# A nanobody against a Chelonobacter oris racemase family protein

The starting design was a 126-residue nanobody modelled against an aspartate/glutamate racemase family protein from Chelonobacter oris. Its CDR3 loop lay along a target strand, while CDR2 rested mainly on a neighbouring helix.

Target sequence, possibly a single domain: MKTIGVIGGMSPESTALYYSKINRGVNLYLGKNHSADLLLHSVDFETIVELQKNGEWVQAGQLLAQSAVMLEKMGADGLLLAA

Starting nanobody: QVQLVESGGGLVQAGGSLRLSCAVSGRTSSISSMGWFRQAPGKEREFVAGIYLRFGITYVADSAKGRFTISRDNAKNSVYLQMDSLKPEDTALYYCAAIVPPGIIFQKGADAYAYWGQGTQVTVSS

All structures and binding outcomes described here were computed, not measured. Residues are numbered sequentially along each chain, not by an antibody scheme.

In CDR3, backbone hydrogen bonds joined G103 to target L81, I105 and F106 to target L79, and K108 to target D77. Binder I105 lay against target L79, L80 and L81, while binder F106 covered target E72 and D77 through L79. Binder K108 formed a salt bridge with target E72, which also had the like charge of framework D62 nearby. In CDR2, Y52 touched target L81, and F55, I57 and Y59 followed the target helix from G61 to A68. This design was the first incumbent, the running best on which substitutions were made and judged.

## 1. F55→L + Y59→S

The design carrying F55→L + Y59→S was predicted to bind better and became the incumbent. Binder F55 had leaned on target G61 and L64, whereas leucine only grazed L64. At binder position 59, tyrosine's contact with target A68 gave way to a serine hydrogen bond with target E72. Framework D62 also no longer sat close to that glutamate, and binder Q107 eased away from target G78. A better polar match around E72 may have helped, but neither substitution was tested alone.

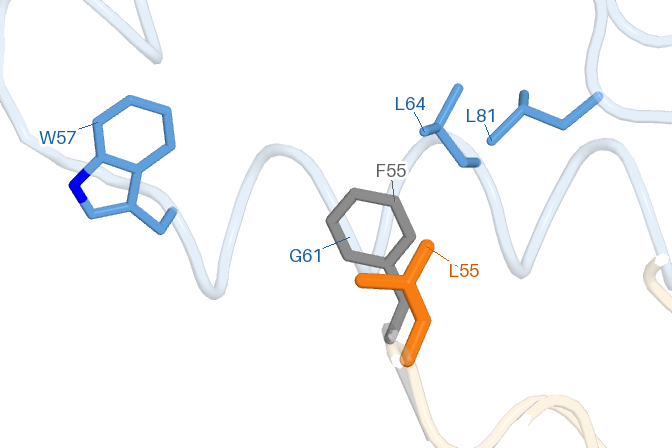
Binder F55→L is shown with the old side chain in gray, the new one in orange, and target W57, G61, L64 and L81 in blue. Here and below, any dashes link polar atoms that lie close in one sampled model; only those that persist from model to model count as bonds in the text.

## 2. I57→Q + G103→P

Predicted affinity was far lower with I57→Q + G103→P. Glutamine kept isoleucine's contact with target A65 and reached A68, placing a polar amide beside nonpolar helix residues. Proline preserved the backbone hydrogen bond to target L81, and CDR3 gained contacts with target L80 and A76. The added contacts did not explain the loss, which could have come from either substitution.

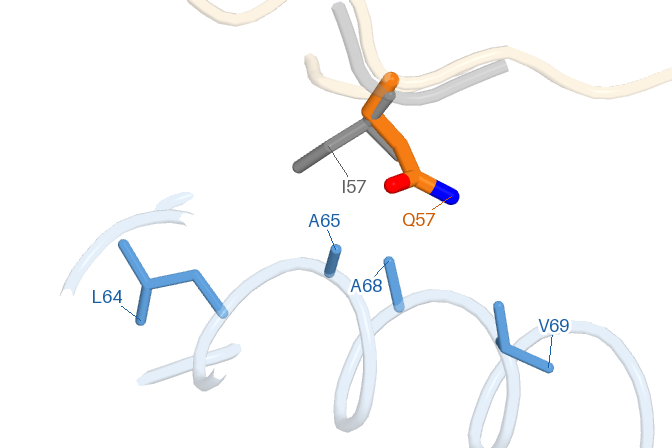
Binder I57→Q appears beside target L64, A65, A68 and V69.

## 3. I57→L

The conservative substitution I57→L gave a predicted loss. Both side chains rested against target A65, so the contacts offered no explanation. Isoleucine branches nearer the backbone than leucine, and that shape may have suited this part of CDR2 better.

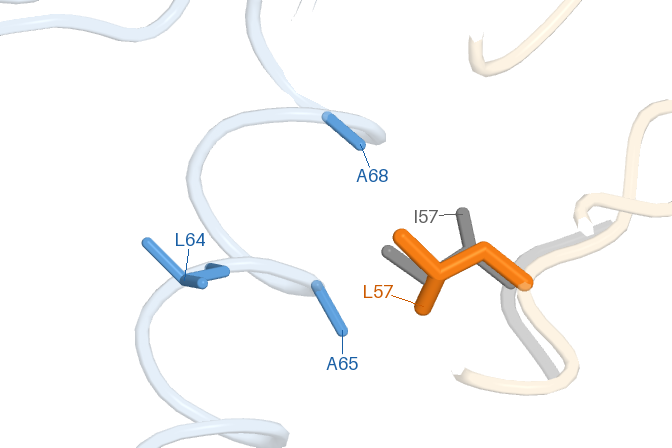
Binder I57→L is drawn with target L64, A65 and A68.

## 4. I105→W + F106→I

With I105→W + F106→I, the nanobody was predicted to bind far worse and could no longer be placed reliably on the target. Both original residues had hydrogen-bonded to the backbone of target L79 while covering the surface around it. The replacements were also hydrophobic, which suggested that size and shape mattered at one or both positions.

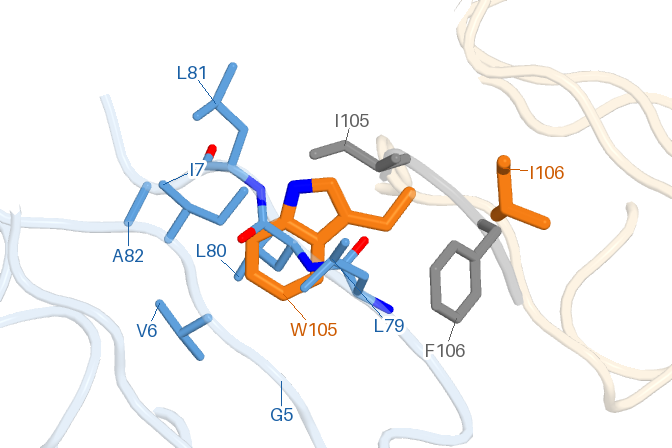
Binder I105→W + F106→I is overlaid on the incumbent's pose, near target I7, L79, L80 and L81.

## 5. G103→P

On its own, G103→P produced a large predicted loss. The backbone hydrogen bond to target L81 survived, but binder Y52 lost its contact with that leucine. New contacts from binder P102 to target L80 and binder F106 to target A76 did not compensate. Glycine can adopt backbone angles that proline cannot, and the loop may have relied on them. This substitution could therefore have accounted for the result of design 2.

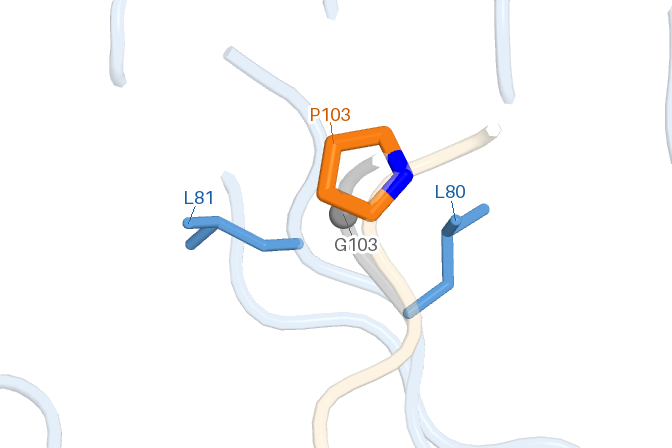
Binder G103→P is shown next to target L80 and L81.

## 6. G103→L + F106→N

The pair G103→L + F106→N was predicted to bind much worse, and no dependable binding arrangement emerged. It added bulk where glycine had met the backbone of target L81, and replaced the ring spanning target E72 and D77 through L79 with a small amide. Either change might have disturbed the pairing of CDR3 with the strand.

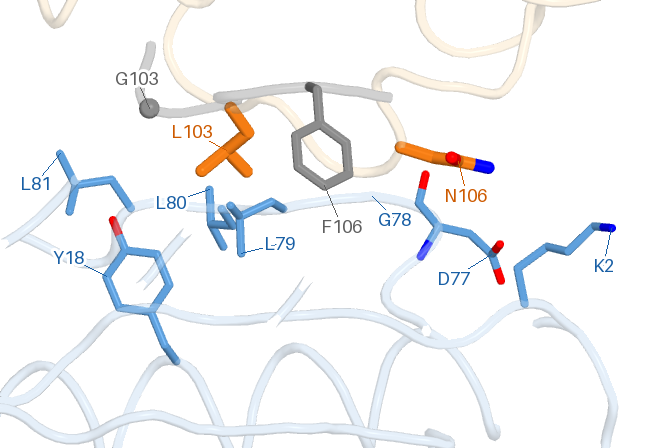
Binder G103→L + F106→N is laid onto the incumbent's pose, with target Y18 and D77 through L81.

## 7. S59→L + I105→D

A large predicted loss followed S59→L + I105→D, leaving the nanobody's position uncertain. Leucine had no hydroxyl to continue serine's hydrogen bond with target E72. Aspartate put a charge where isoleucine had nestled against target L79 and L81. Burying a carboxylate among leucines is usually costly, although its share of this loss was not isolated.

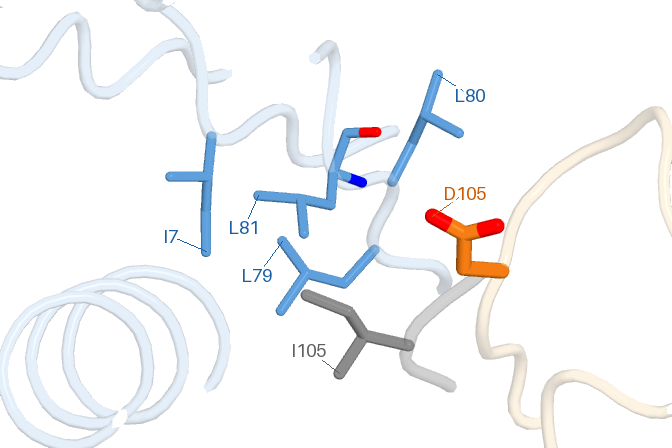
Binder I105→D is superimposed on the incumbent's pose beside target I7, L79, L80 and L81.

## 8. G103→L

Predicted affinity fell steeply with G103→L alone. Leucine retained the backbone hydrogen bond to target L81 and reached target Y18. Binder I104 and I105 gained contact with target L80, while binder F106 lost target D77. Since both proline and leucine fared badly with the bond intact, glycine's small size or backbone freedom was probably what counted.

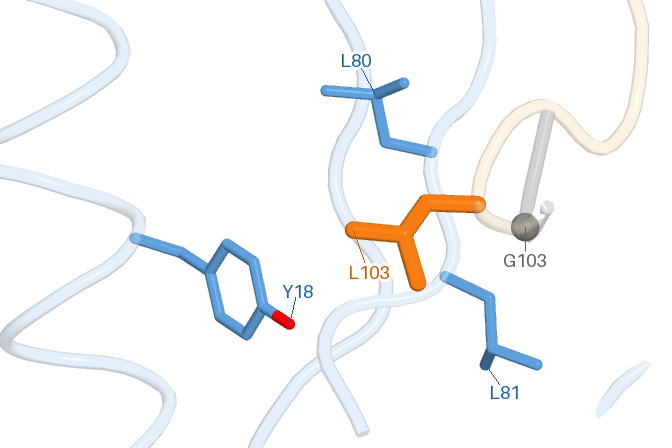
Binder G103→L appears with target Y18, L80 and L81.

## 9. Y52→F

Y52→F left predicted affinity about the same and was not carried forward. Phenylalanine lay against target L81 as tyrosine had, although binder K108 lost its packing against target D77. The tyrosine hydroxyl seemed to add little to this nonpolar contact.

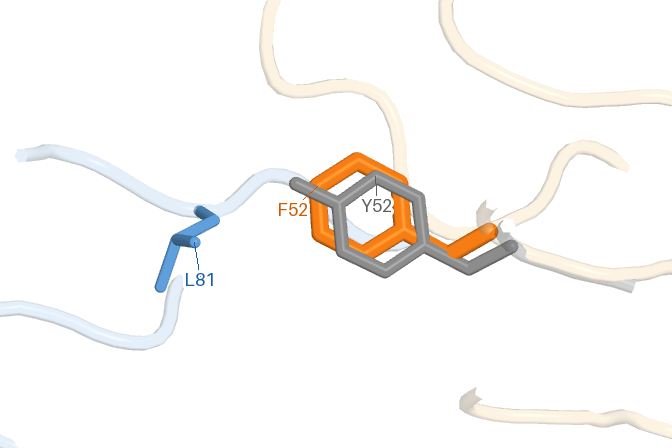
Binder Y52→F is drawn beside target L81.

## 10. F106→S

The single substitution F106→S was predicted to bind far worse, with no trustworthy placement of the nanobody. Phenylalanine had stretched from E72 on the target helix to G78 and L79 on the strand. Serine could in principle make the same backbone hydrogen bond to target L79, so the loss pointed to the large aromatic side chain as an anchor.

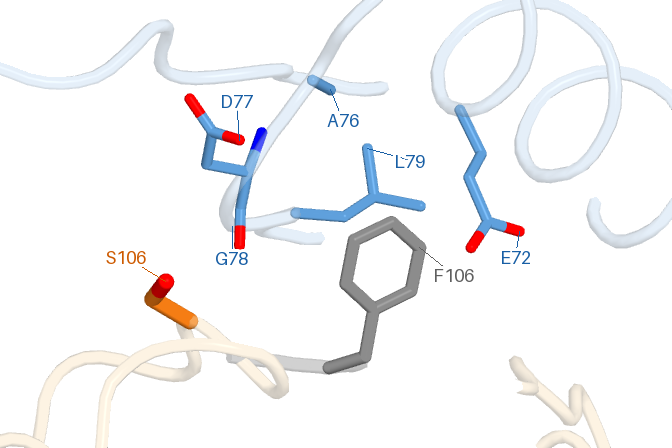
Binder F106→S is overlaid on the incumbent's pose, with target E72 and A76 through L79.

## 11. Q107→V

Predicted binding was essentially unchanged by Q107→V, and the incumbent kept its glutamine. That residue had only brushed target D77 and G78, and valine did likewise while also skimming target M1. A side chain so loosely engaged could apparently change polarity at little cost.

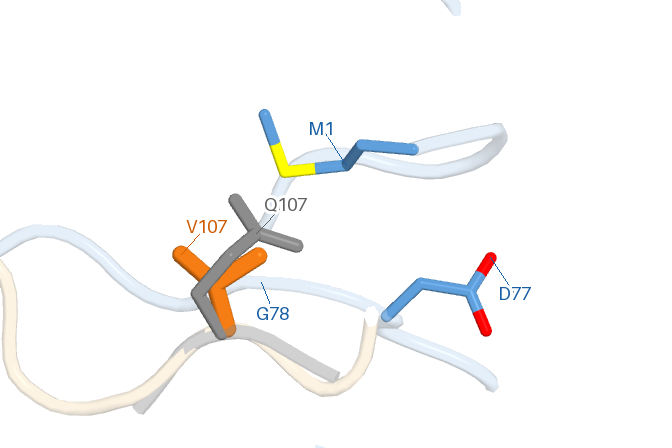
Binder Q107→V is shown near target M1, D77 and G78.

## 12. Y52→R + I105→M

Y52→R + I105→M lowered predicted affinity sharply, and the modelled complex became unreliable. Both original residues had touched target L81, with isoleucine also meeting target L79. Arginine brought charge to this nonpolar patch, and methionine replaced a compact branched side chain with a flexible one. Either could have spoiled the fit.

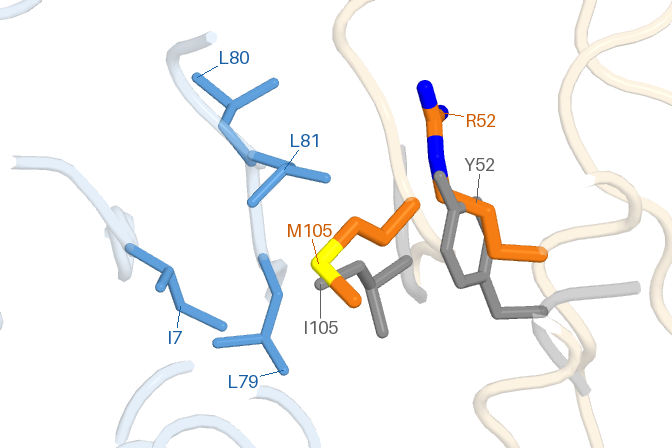
Binder Y52→R + I105→M appears with target I7, L79, L80 and L81.

## 13. S59→T

S59→T brought a predicted gain, and this design became the incumbent. Serine's hydrogen bond to target E72 was replaced by threonine resting against the same residue. Framework K65 gained a salt bridge to that glutamate and binder F106 reached target A76, although framework D62 again came near target E72. The extra methyl group may have encouraged a closer fit whose benefits outweighed that repulsion.

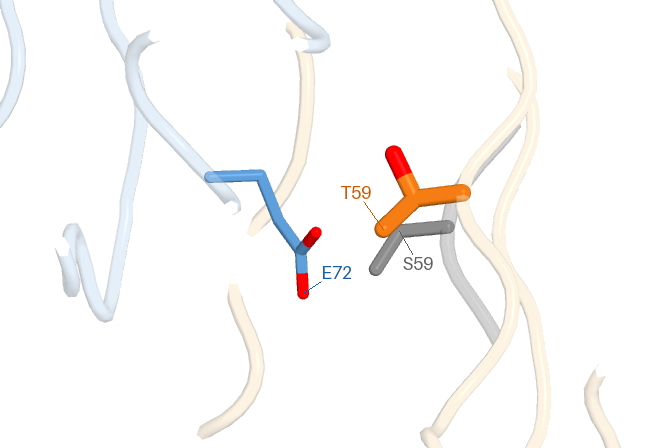
Binder S59→T is drawn next to target E72.

## 14. G103→E + K108→Q

The design with G103→E + K108→Q was predicted to bind far worse. Backbone hydrogen bonds to target L81 and D77 persisted, but neutral glutamine lost lysine's salt bridge and packing with target E72. Binder T59 also left target E72 and binder F106 left target A76, while contacts appeared at target A68 and L80. The missing charge was a plausible cause, but other replacements of binder G103 had been very costly by themselves.

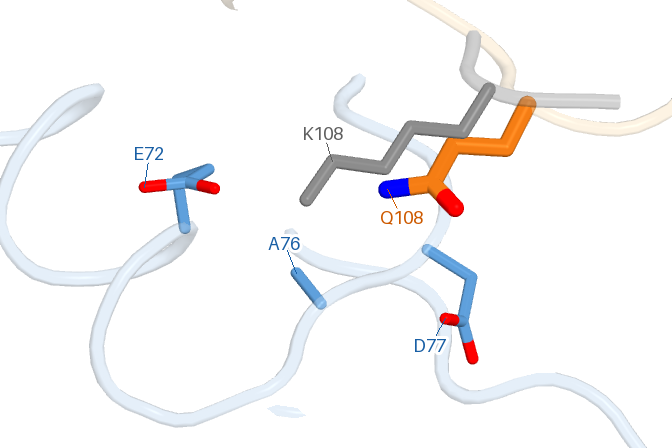
Binder K108→Q is shown with target E72, A76 and D77.

## 15. Q107→H + K108→H

Predicted affinity was much lower for Q107→H + K108→H. Binder H107 settled against target G78, and binder H108 kept the backbone bond and packing with target D77. Target E72, however, lost its salt bridges to binder positions 108 and 65, though it gained a hydrogen bond from binder T59 and was freed of nearby framework D62. Histidine is shorter than lysine and mostly uncharged, so lost charge pairing seemed the likeliest explanation.

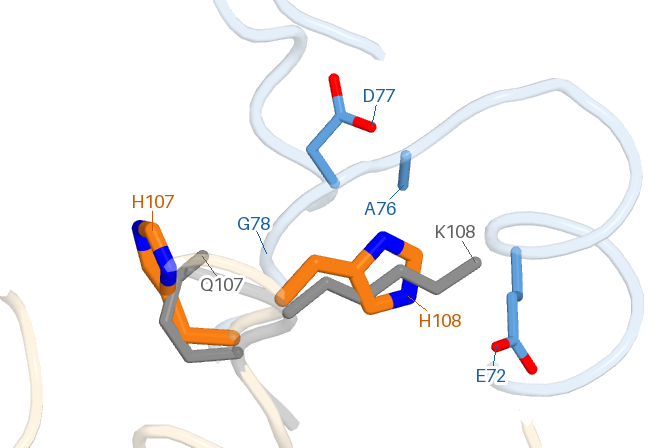
Binder Q107→H + K108→H appears beside target E72, A76, D77 and G78.

## 16. P102→S + F106→N

P102→S + F106→N caused a large predicted loss and left the binding geometry unresolved. Binder P102 had made only glancing contact with target L80, whereas binder F106 had covered target E72 and A76 through L79. Judging from design 10, removing the ring may have been enough, although losing proline could also have loosened the loop.

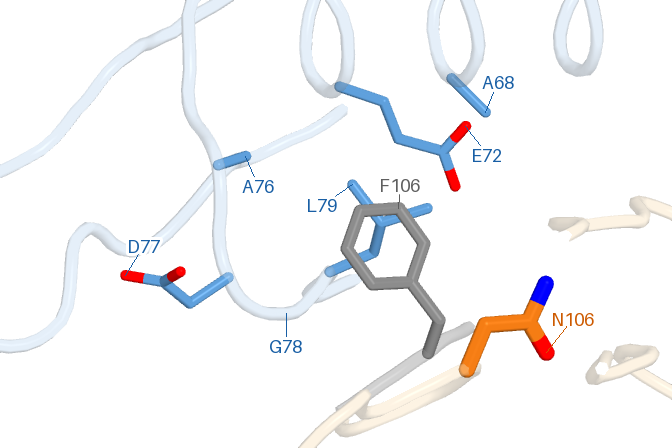
Binder F106→N is drawn among target A68, E72 and A76 through L79.

## 17. I105→V + F106→K

After I105→V + F106→K, the nanobody was predicted to bind far worse and had no well-defined placement. Valine shortened the side chain that had met target L79 and L81. Lysine offered a positive charge near target E72 and D77 but lacked phenylalanine's flat face. Nearby acids apparently did not make it a substitute for the ring, though valine may have shared the blame.

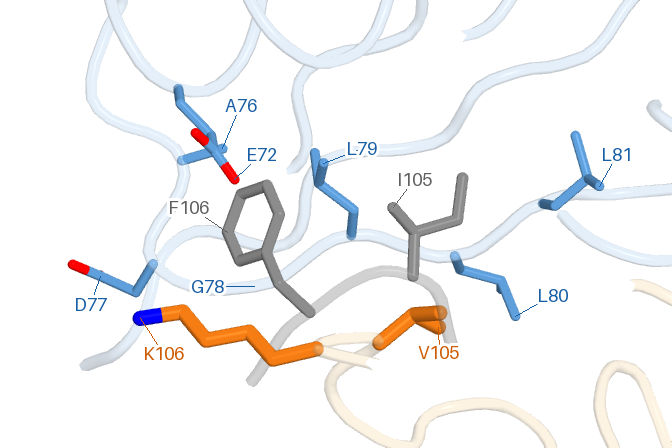
Binder I105→V + F106→K is shown with target E72 and A76 through L81.

## 18. I104→L + K108→V

I104→L + K108→V gave far lower predicted affinity, and the complex could not be modelled with confidence. Binder I104 had lain only lightly against target L79 and L80, while binder K108 had engaged target E72 and D77. Valine's lack of reach and charge was the more evident liability, but an effect of leucine on the loop could not be excluded.

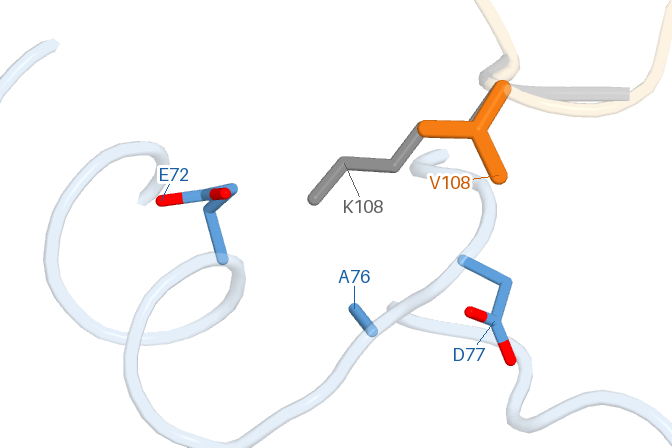
Binder K108→V is laid onto the incumbent's pose near target E72, A76 and D77.

## The final design

Design 13 was the best overall. It carried F55→L + Y59→T relative to the starting nanobody, was predicted to bind far better than it, and had a confidently modelled interface. Both substitutions lay in CDR2, where L55 rested against target L64 and T59 against target E72.

Final nanobody: QVQLVESGGGLVQAGGSLRLSCAVSGRTSSISSMGWFRQAPGKEREFVAGIYLRLGITTVADSAKGRFTISRDNAKNSVYLQMDSLKPEDTALYYCAAIVPPGIIFQKGADAYAYWGQGTQVTVSS

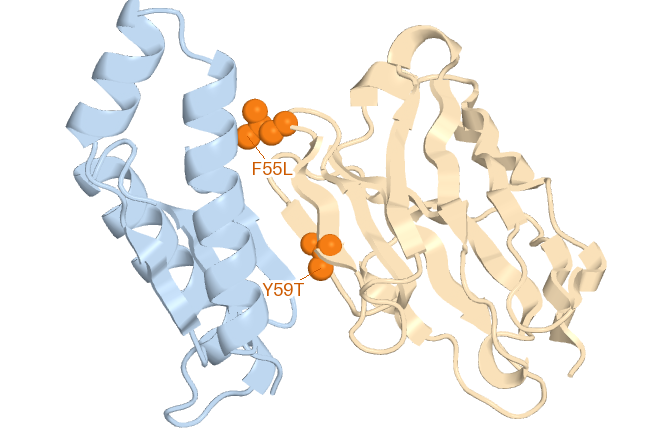
The whole final complex is shown with the target in pale blue, the binder in pale orange, and the side chains from F55→L + Y59→T as orange spheres.

## What this target wants from a binder

The predictions favored a CDR3 that paired its backbone with target D77, L79 and L81 and supported that pairing with well-fitted side chains. The clearest preferences, isolated by single substitutions, were glycine at binder position 103 and the phenylalanine ring at 106. Paired substitutions also suggested keeping binder I105 against the target leucines and the long, positive binder K108 beside target E72.

In CDR2, the predictions favored isoleucine over leucine at 57, and leucine at 55 together with a small hydroxyl-bearing residue at 59. Threonine did best there, accompanied by a salt bridge from framework K65 to target E72. Tyrosine or phenylalanine served at binder position 52, and glutamine or valine at 107.

The changes to avoid were adding a side chain at binder position 103, removing the ring at 106 and, less certainly, neutralizing 108 or placing charge against target L79 and L81. Extra contacts alone were a poor guide, since several designs gained them while losing predicted affinity.